# Reading a nanobody interface with the RCK domain of BPP1579

The target is the RCK C-terminal domain of BPP1579, an uncharacterized transporter from Bordetella parapertussis: PNVDDAGLTAFHPFDLRAYRVENPESIGKTVQQFRTRFPQYQVVNVERGDQLLGPSAETVLQQGDVVALGGRLEEMTANMGMLGPE

The starting binder is a 120-residue nanobody: QVQLQESGGGLVQPGGSLRLSCAASGFTEDGSNFYWVRQAPEKGLEWVSTIYESSSKKYYKDSVKGRFTVSRDNAKNTLYLQMNSLKPEDAAQYYCATFKLDDEGIFRYRGQGTQVTVSS

In silico complex, binder last:
């Protein structure tokens, strides 16, 4: 019945957050390399100053880029230092 | 206050088409970029498409490229996802989402989702 459907457990909560790239281990890596290392996250955008680079696999992350990520809620709160601060 | 509401989901046969809508309220033409993401039961979140404020830049996940088209109608403050040639693997709850940056930081918004089911 519809009254009890609000508590469905088959769907995992997710979140979308943006992070500034400051971690030296991520600088110089491509979006594809990031996806391979952290498959639990979905890269939805990369911005560099005024420039909208998009989530293209070939984009090389640079210090100061802003990366928008999506993922399961618990994954978003763990391991956030891999790029930098929010 | 920003609110997003998805609609247009439903049941469709493989090879069929659906157009999803995302009605945005509380947004003006202030530089917001929009994202379509999806989540199937017991699967992780999957990025589908990105559209920029100008509507001139659009990006798609490789598996949907050529089949899905994202667009924006600024007069109606509505984002669309035209999904053609649907496959069983496209079945999911679809969400639109955005970020809004201001002096206080980055704010995150998403809707409640709309269900797309693909079955014979």
């Amino acid at each position: 019945p519809n009254v009890d459907d609000a508590g469905l457990t088959a769907f995992h909560p997710f979140d979308l957050r943006a992070y500034r790239v400051e971690n030296p281990e991520s600088i110089g890596k491509t979006v594809q390399q990031f996806r391979t290392r952290f498959p639990q996250y979905q890269v939805v955008n990369v911005e560099r100053g005024d420039q909208l680079l998009g989530p293209s696999a070939e984009t090389v992350l640079q210090q100061g880029d802003v990366v928008a990520l999506g993922g399961r809620l618990e994954e978003m709160t763990a391991n956030m230092g891999m790029l930098g601060p929010e | 206050q920003v609110q997003l509401q998805e609609s247009g989901g439903g049941l469709v046969q493989p090879g069929g088409s659906l157009r999803l809508s995302c009605a945005a309220s509380g947004f003006t033409e202030d530089g917001s970029n929009f994202y379509w993401v999806r989540q199937a039961p017991e699967k992780g979140l999957e990025w589908v498409s990105t559209i920029y404020e100008s509507s001139s830049k659009k990006y798609y996940k490789d598996s949907v490229k050529g089949r899905f088209t994202v667009s924006r109608d600024n007069a109606k403050n509505t984002l669309y996802l035209q999904m053609n040639s649907l496959k069983p693997e496209d079945a999911a709850q679809y969400y639109c989402a955005t970020f809004k940056l201001d002096d206080e930081g980055i704010f995150r918004y998403r809707g409640q989702g709309t269900q797309v089911t693909v079955s014979s």

The site spans target strands and loops, with nonpolar surface at Phe14, Leu16, Val44 and Leu52. Target Asp15, Arg17 and Glu86 form one charged patch, and target Glu47 and Asp50 another. The nanobody meets the site with its framework and all three binding loops, CDR1 to CDR3.

Numbering is sequential along each chain rather than by an antibody scheme, and residues belong to the binder unless marked as the target's. All structures are predicted, and the binding outcomes are computed from them rather than measured. Each candidate is made from, and compared with, the best design so far, called the parent sequence.

## The loops across the target's strands

Candidate 1 swaps tyrosine 52 to phenylalanine and lysine 57 to asparagine. Tyr52 touches target Leu52 and hydrogen-bonds to target Asn45 and the Gly54 backbone, while Lys57 bonds to the target's Leu52 backbone. The model suggests that the pair lowers affinity. No reliable binding position emerges, so lost hydrogen bonds are only a possible cause.

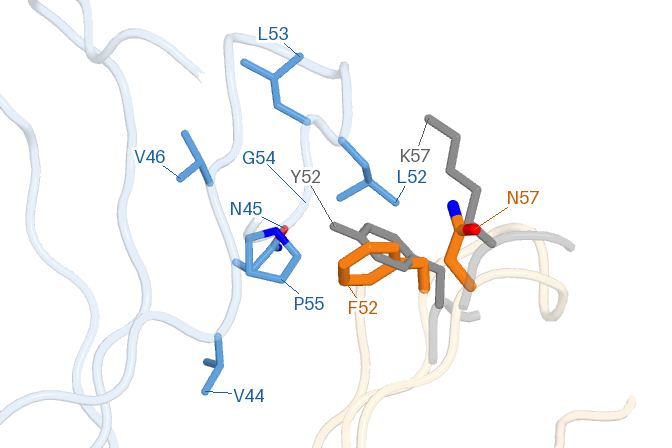
Tyrosine 52 to phenylalanine and lysine 57 to asparagine near target Asn45, Leu52 and Gly54, with old side chains gray, new ones orange and target residues blue. Only one of the repeated predictions is pictured each time, with dashes for its possible hydrogen bonds; a bond that most other predictions lack is treated as absent in the text.

Candidate 2 swaps asparagine 33 to tryptophan and arginine 108 to aspartate. Asn33 grazes target Asn45, Glu47 and Leu52; Arg108 forms salt bridges with target Asp15 and Glu86. Carrying both swaps, the modelled complex appears less stable. Its geometry is uncertain, but Asp108 may be repelled by those two acids.

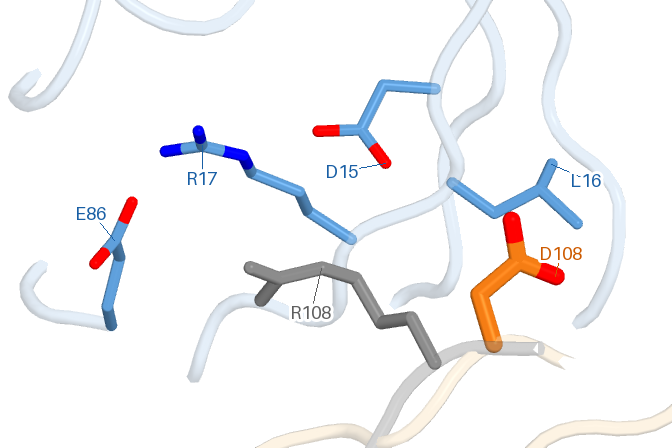
Arginine 108 to aspartate near target Asp15 and Glu86.

Candidate 3 swaps asparagine 33 to tryptophan, phenylalanine 99 to isoleucine and leucine 101 to lysine. Asn33 makes only glancing contact, Phe99 rests on target Leu16, Arg17 and Ala68, and Leu101 has no lasting partner. Predicted binding comes out far stronger, and this becomes the parent sequence. Trp33 covers target Asn45, Glu47, Leu52 and Gly54, Ile99 keeps target Leu16 and Arg17, and Lys101 sits near the like-charged target Arg20. The broad indole ring plausibly helps by burying surface, though this candidate cannot separate the swaps.

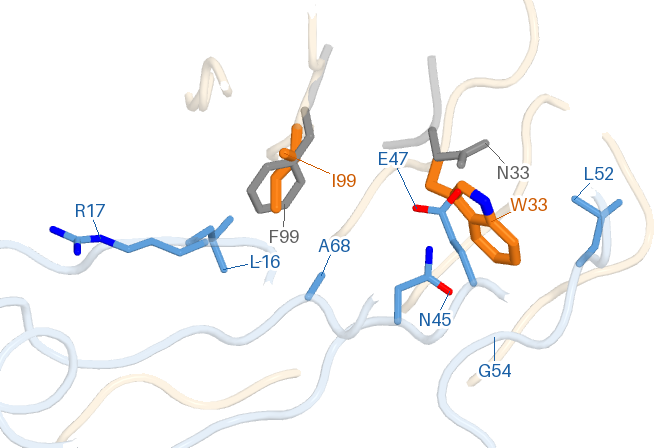
Phenylalanine 99 to isoleucine and asparagine 33 to tryptophan, with target Leu16, Arg17, Glu47 and Leu52.

Candidate 4 swaps tryptophan 33 to serine, lysine 57 to threonine and lysine 100 to isoleucine. Trp33 covers the patch around target Glu47, Lys57 touches target Leu52, and Lys100 has no regular contact. Predicted affinity is about maintained. Ser33 hydrogen-bonds to target Glu47 and Tyr52 to target Asn45, perhaps offsetting the lost ring. Neither Thr57 nor Ile100 engages the target.

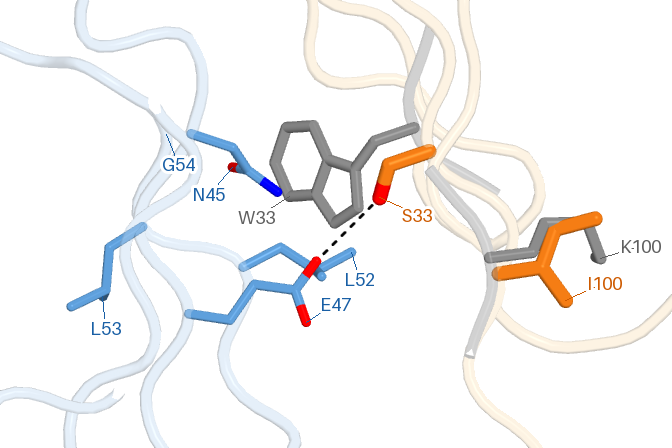
Tryptophan 33 to serine and lysine 100 to isoleucine, with target Asn45, Glu47 and Leu52.

Candidate 5 swaps tryptophan 33 to arginine, tyrosine 35 to leucine and tyrosine 52 to methionine. Trp33 and Tyr52 both touch target Leu52, while Tyr35 lies against target Val44 and hydrogen-bonds to target Asn45. The model suggests far lower affinity. The binder shifts, and Arg33 pairs with target Glu47 and Asp50, but Leu35 hardly reaches the target. The new salt bridges apparently cannot make up for the missing aromatic rings.

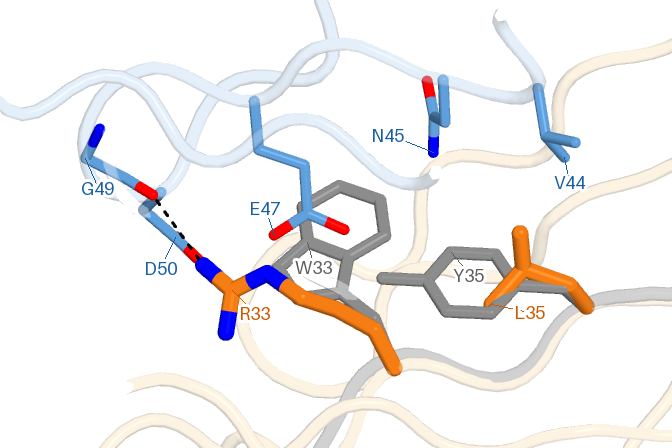
Tryptophan 33 to arginine and tyrosine 35 to leucine near target Asn45, Glu47 and Asp50, with the old binder overlaid on the new pose.

Candidate 6 swaps tryptophan 33 to asparagine, lysine 101 to tyrosine and arginine 108 to aspartate. Trp33 covers target Glu47 and Leu52, Lys101 neighbours target Arg20, and Arg108 bridges target Asp15 and Glu86. The modelled complex appears far less stable. As in candidate 2, the binder cannot be placed reliably, which casts suspicion on their shared Asp108.

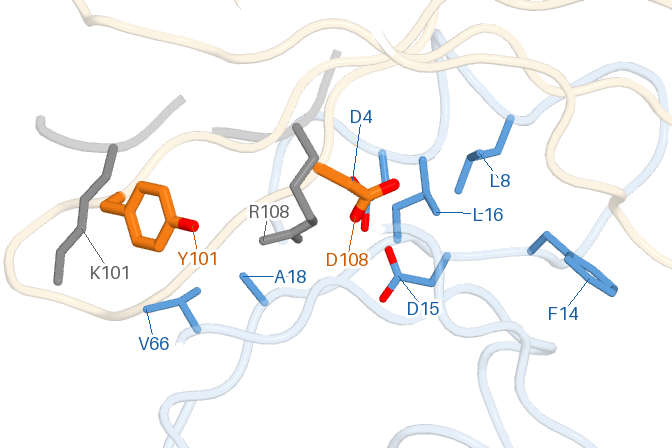
Arginine 108 to aspartate and lysine 101 to tyrosine, with target Asp15, Leu16 and Val66.

Candidate 7 swaps only tryptophan 33 to serine, removing the ring from target Asn45, Glu47, Leu52 and Gly54. Predicted binding comes out weaker. Serine merely brushes this patch, suggesting that the ring's coverage matters. The same swap is tolerated in candidate 4, so its companions there may compensate.

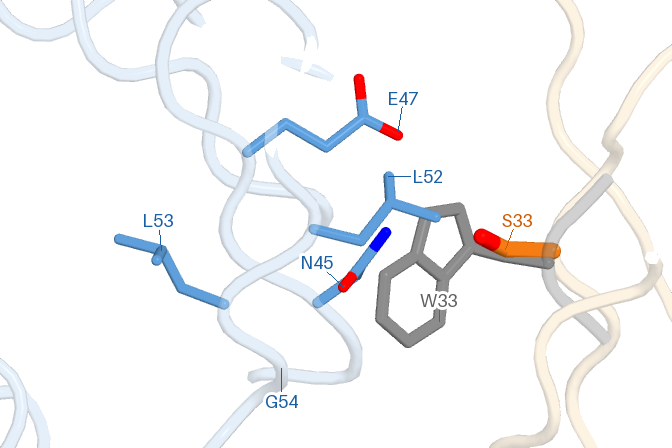
Tryptophan 33 to serine near target Asn45, Glu47 and Leu52.

Candidate 8 swaps tryptophan 33 to asparagine and isoleucine 99 to phenylalanine. Trp33 occupies that same patch, and Ile99 touches target Leu16 and Arg17. Predicted affinity worsens. Asn33 hydrogen-bonds to target Glu47 and Phe99 reaches target Ala68, but these gains probably fall short of replacing the indole.

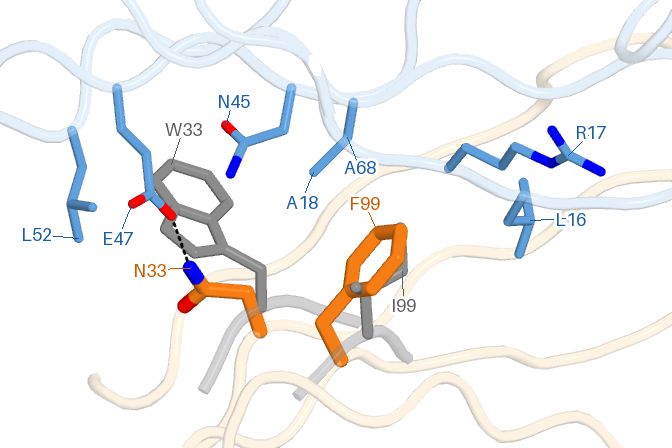
Isoleucine 99 to phenylalanine and tryptophan 33 to asparagine, with target Leu16, Glu47 and Ala68.

## The charged patches around target Asp15 and Asp50

Candidate 9 swaps lysine 57 to leucine and arginine 108 to lysine. Lys57 touches target Leu52, and Arg108 pairs with target Asp15 and Glu86. The model suggests that affinity stays about where it is. Leu57 keeps the Leu52 contact on the target and Lys108 keeps the bridge to target Asp15, so the bridge to target Glu86 looks dispensable.

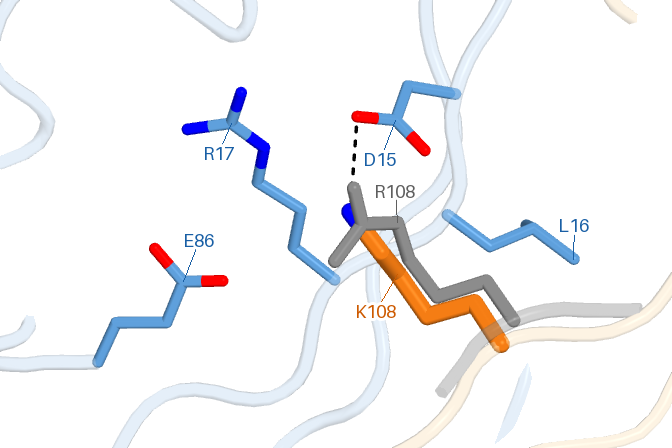
Arginine 108 to lysine near target Asp15, Arg17 and Glu86.

Candidate 10 swaps tyrosine 52 to arginine and arginine 108 to alanine. Tyr52 rests on target Leu52; Arg108 holds its salt bridges but lies near the positive target Arg17. The modelled complex appears more stable, and this becomes the parent sequence. The binder shifts: Arg52 forms a salt bridge with target Asp50, Trp33 gains target Asp50 and Gln51, and Tyr35 moves its hydrogen bond to target Glu47. Ala108 still touches target Leu16 and Arg17. The new charge pair may anchor an arrangement that does without the old ones.

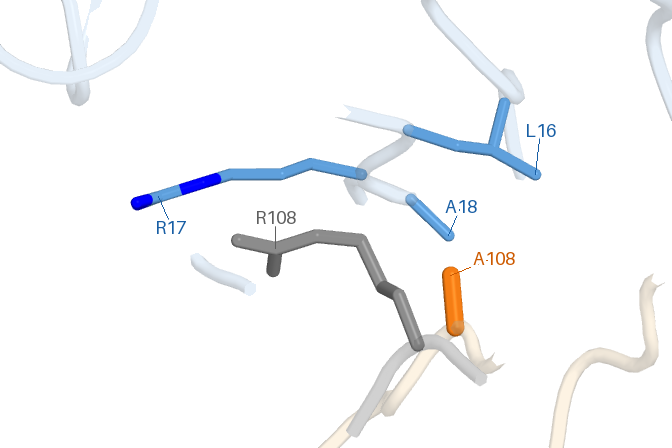
Arginine 108 to alanine near target Leu16, Arg17 and Ala18, with the old binder overlaid on the new pose.

Candidate 11 swaps arginine 52, the partner of target Asp50, to phenylalanine. Predicted binding comes out far weaker. Phe52 finds no lasting contact, and Trp33 loses target Glu47, Asp50 and Gln51. This single swap isolates Arg52, whose salt bridge probably also helps seat Trp33.

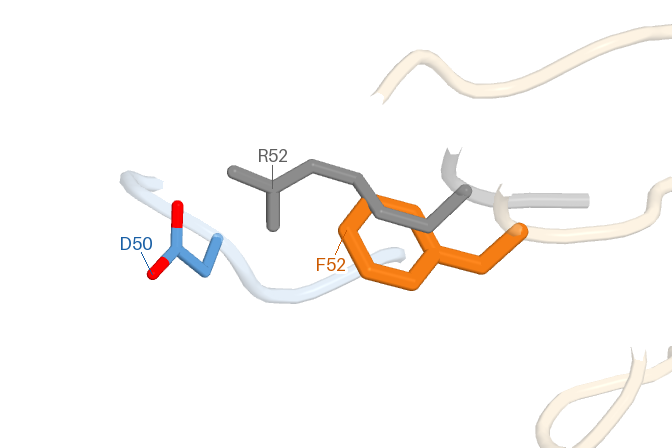
Arginine 52 to phenylalanine near target Asp50.

Candidate 12 swaps tryptophan 33 to lysine and glycine 105 to valine. Trp33 covers target Glu47, Asp50, Gln51 and Leu52, while Gly105 grazes target Glu86. Predicted affinity worsens greatly. The binder moves, Lys33 retains only target Glu47 and Leu52, and Val105 has no steady partner. As in candidate 5, positive charge seems a poor substitute for the ring, although neither candidate tests it alone.

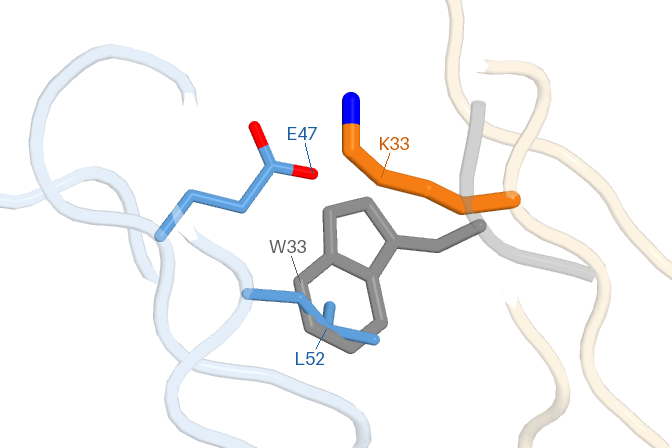
Tryptophan 33 to lysine near target Glu47 and Leu52, with the old binder overlaid on the new pose.

Candidate 13 swaps serine 32 to tyrosine and glycine 105 to tryptophan. Ser32 has no regular contact, and Gly105 just reaches target Glu86. The model suggests lower affinity. Tyr32 remains unengaged, Trp105 only skims target Arg20, and Ala108 loses target Leu16. The added bulk may disturb the loops while burying little.

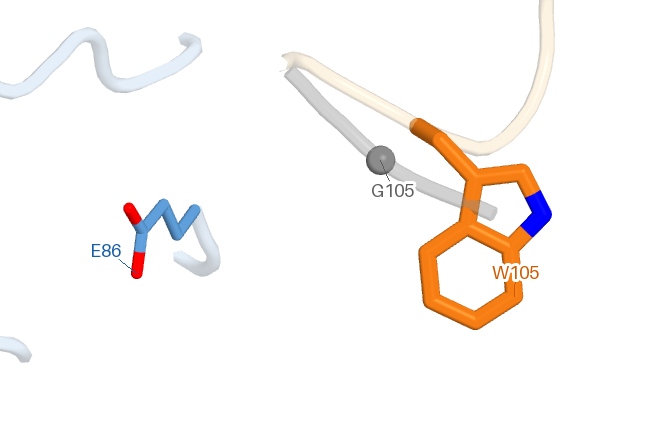
Glycine 105 to tryptophan near target Glu86.

Candidate 14 swaps arginine 52 to asparagine and tyrosine 59 to asparagine. Arg52 pairs with target Asp50, and Tyr59 leans on target Leu52. The modelled complex appears far less stable. Asn52 loses contact and Asn59 scarcely reaches the surface. Losing the salt bridge is a likely cause, consistent with candidate 11, leaving the share of Tyr59 unresolved.

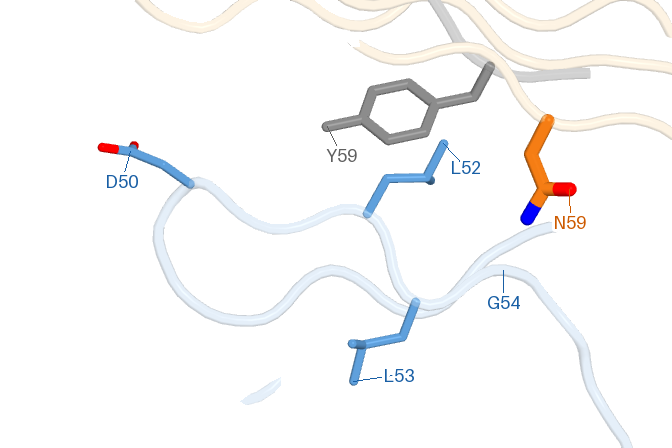
Tyrosine 59 to asparagine, with target Asp50, Leu52 and Gly54.

## The loop edges and the surface around target Glu47

Candidate 15 swaps serine 56, which has no steady target partner, to methionine. Predicted binding comes out slightly stronger, and this becomes the parent sequence. Met56 has no partner either, and Lys57 loses a salt bridge to target Asp50. The contacts do not explain the small gain.

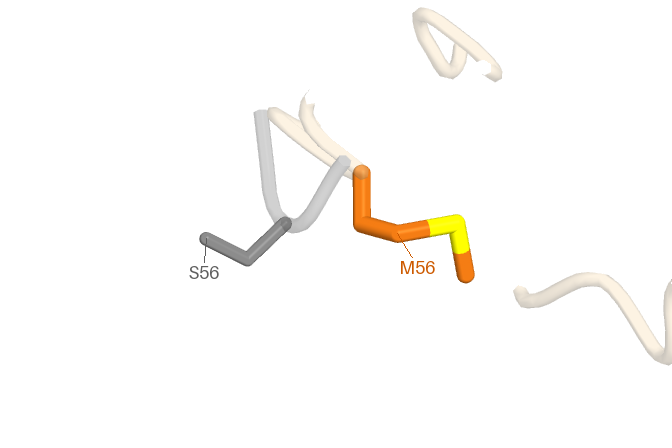
Serine 56 to methionine, with no target residue close enough to draw.

Candidate 16 swaps aspartate 30 to serine, tryptophan 33 to serine and lysine 101 to leucine. Asp30 is unengaged, Trp33 covers its patch and hydrogen-bonds to target Glu47, and Lys101 now pairs with that glutamate and touches target Val66. Predicted affinity worsens. Ser33 keeps the hydrogen bond, while Leu101 only brushes target Arg20 and Val66. Lost ring contacts and the lost charge pair could both contribute.

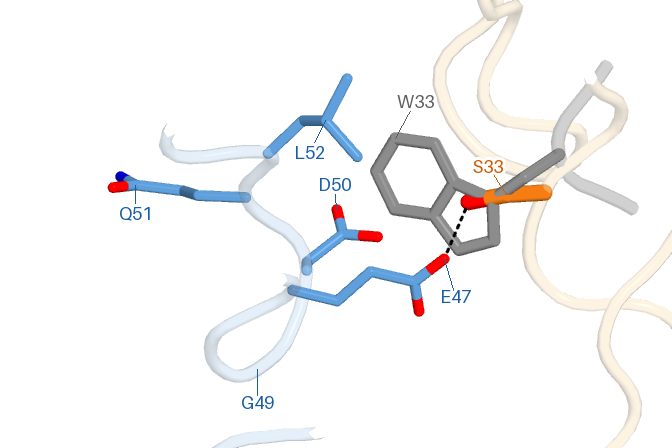
Tryptophan 33 to serine near target Glu47, Asp50, Gln51 and Leu52.

Candidate 17 swaps aspartate 103, which makes no lasting contact, to histidine. The model suggests that affinity is essentially unchanged. His103 is equally unengaged, which probably explains the tolerance, even though Trp33 loses its hydrogen bond to target Glu47.

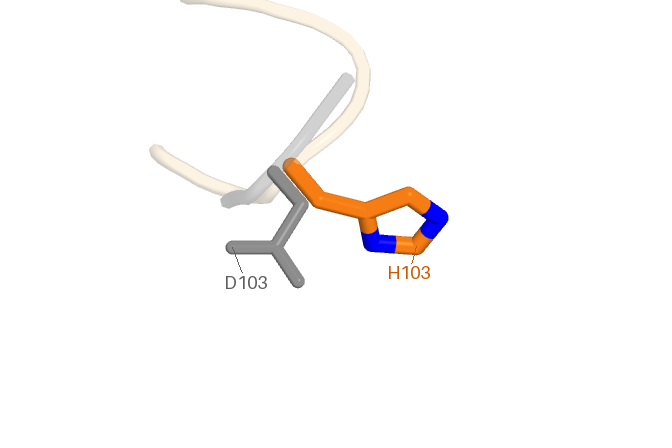
Aspartate 103 to histidine, with no target residue close enough to draw.

Candidate 18 swaps aspartate 30 to serine, lysine 101 to arginine and glycine 105 to arginine. Asp30 has no partner, Lys101 contacts target Glu47 and Val66, and Gly105 grazes target Glu86. The modelled complex appears about as stable as with the parent sequence. Arg101 preserves the salt bridge and Arg105 adds no firm contact, so the chemistry probably changes little.

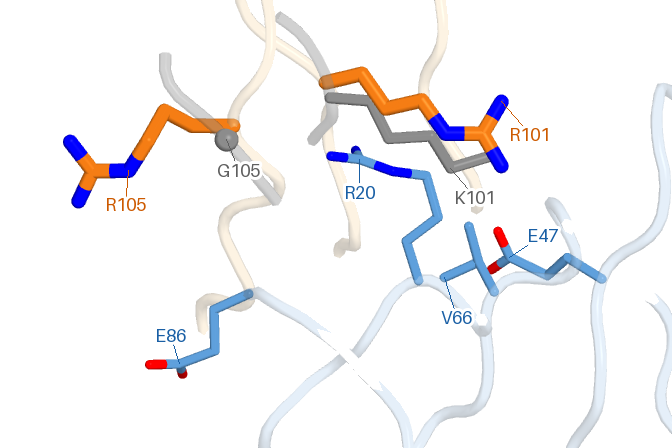
Lysine 101 to arginine and glycine 105 to arginine, with target Glu47, Val66 and Glu86.

Candidate 19 swaps lysine 101 to arginine and glycine 105 to lysine, again replacing residues beside target Glu47 and Glu86, respectively. Predicted binding comes out about equal. This time Arg101 only skims target Gly64 and Val66, and Lys105 hardly reaches target Glu86. The salt bridge from position 101 therefore seems optional.

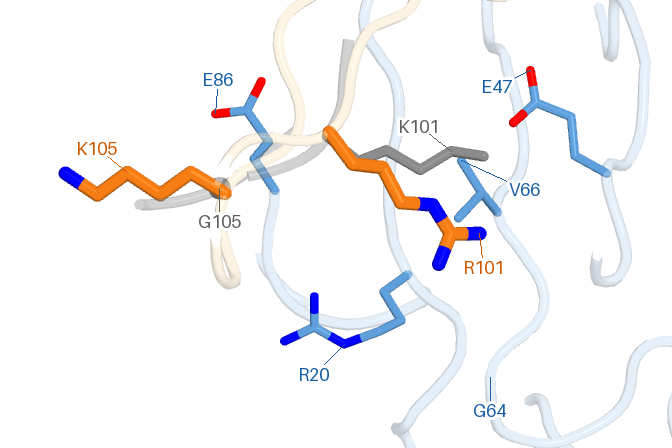
Lysine 101 to arginine and glycine 105 to lysine, with target Glu47, Gly64, Val66 and Glu86.

## The whole interface

The best design is candidate 15, predicted to bind far more strongly than the start: QVQLQESGGGLVQPGGSLRLSCAASGFTEDGSWFYWVRQAPEKGLEWVSTIRESSMKKYYKDSVKGRFTVSRDNAKNTLYLQMNSLKPEDAAQYYCATIKKDDEGIFAYRGQGTQVTVSS

It carries forward Trp33, Arg52, Met56, Ile99, Lys101 and Ala108, and its interface is modelled with confidence.

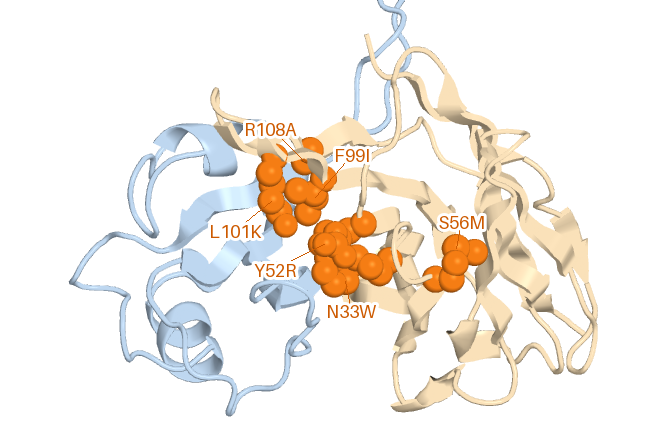
The final complex, with the target pale blue, the binder pale orange and side chains that differ from the start as orange spheres.

The predictions most clearly favor a broad aromatic ring at position 33 and arginine at 52, facing the target stretch from Glu47 to Leu52. Tyr35 and Tyr59 add aromatic contact with target Leu52, though neither is tested alone. Framework Leu45, Trp47 and Tyr95, never swapped, together cover target Phe14, Val44 and Pro55.

In CDR3, the favored design sets nonpolar Ile99 and Ile106 against target Ala18, accepts lysine or arginine at 101, and needs only alanine at 108 when Arg52 is present. The predictions argue against shrinking Trp33 or replacing Arg52 with an uncharged residue. More tentatively, because the evidence comes from combined swaps, they disfavor aspartate at 108, leucine at 35, a positive side chain at 33 and bulky nonpolar residues at 105.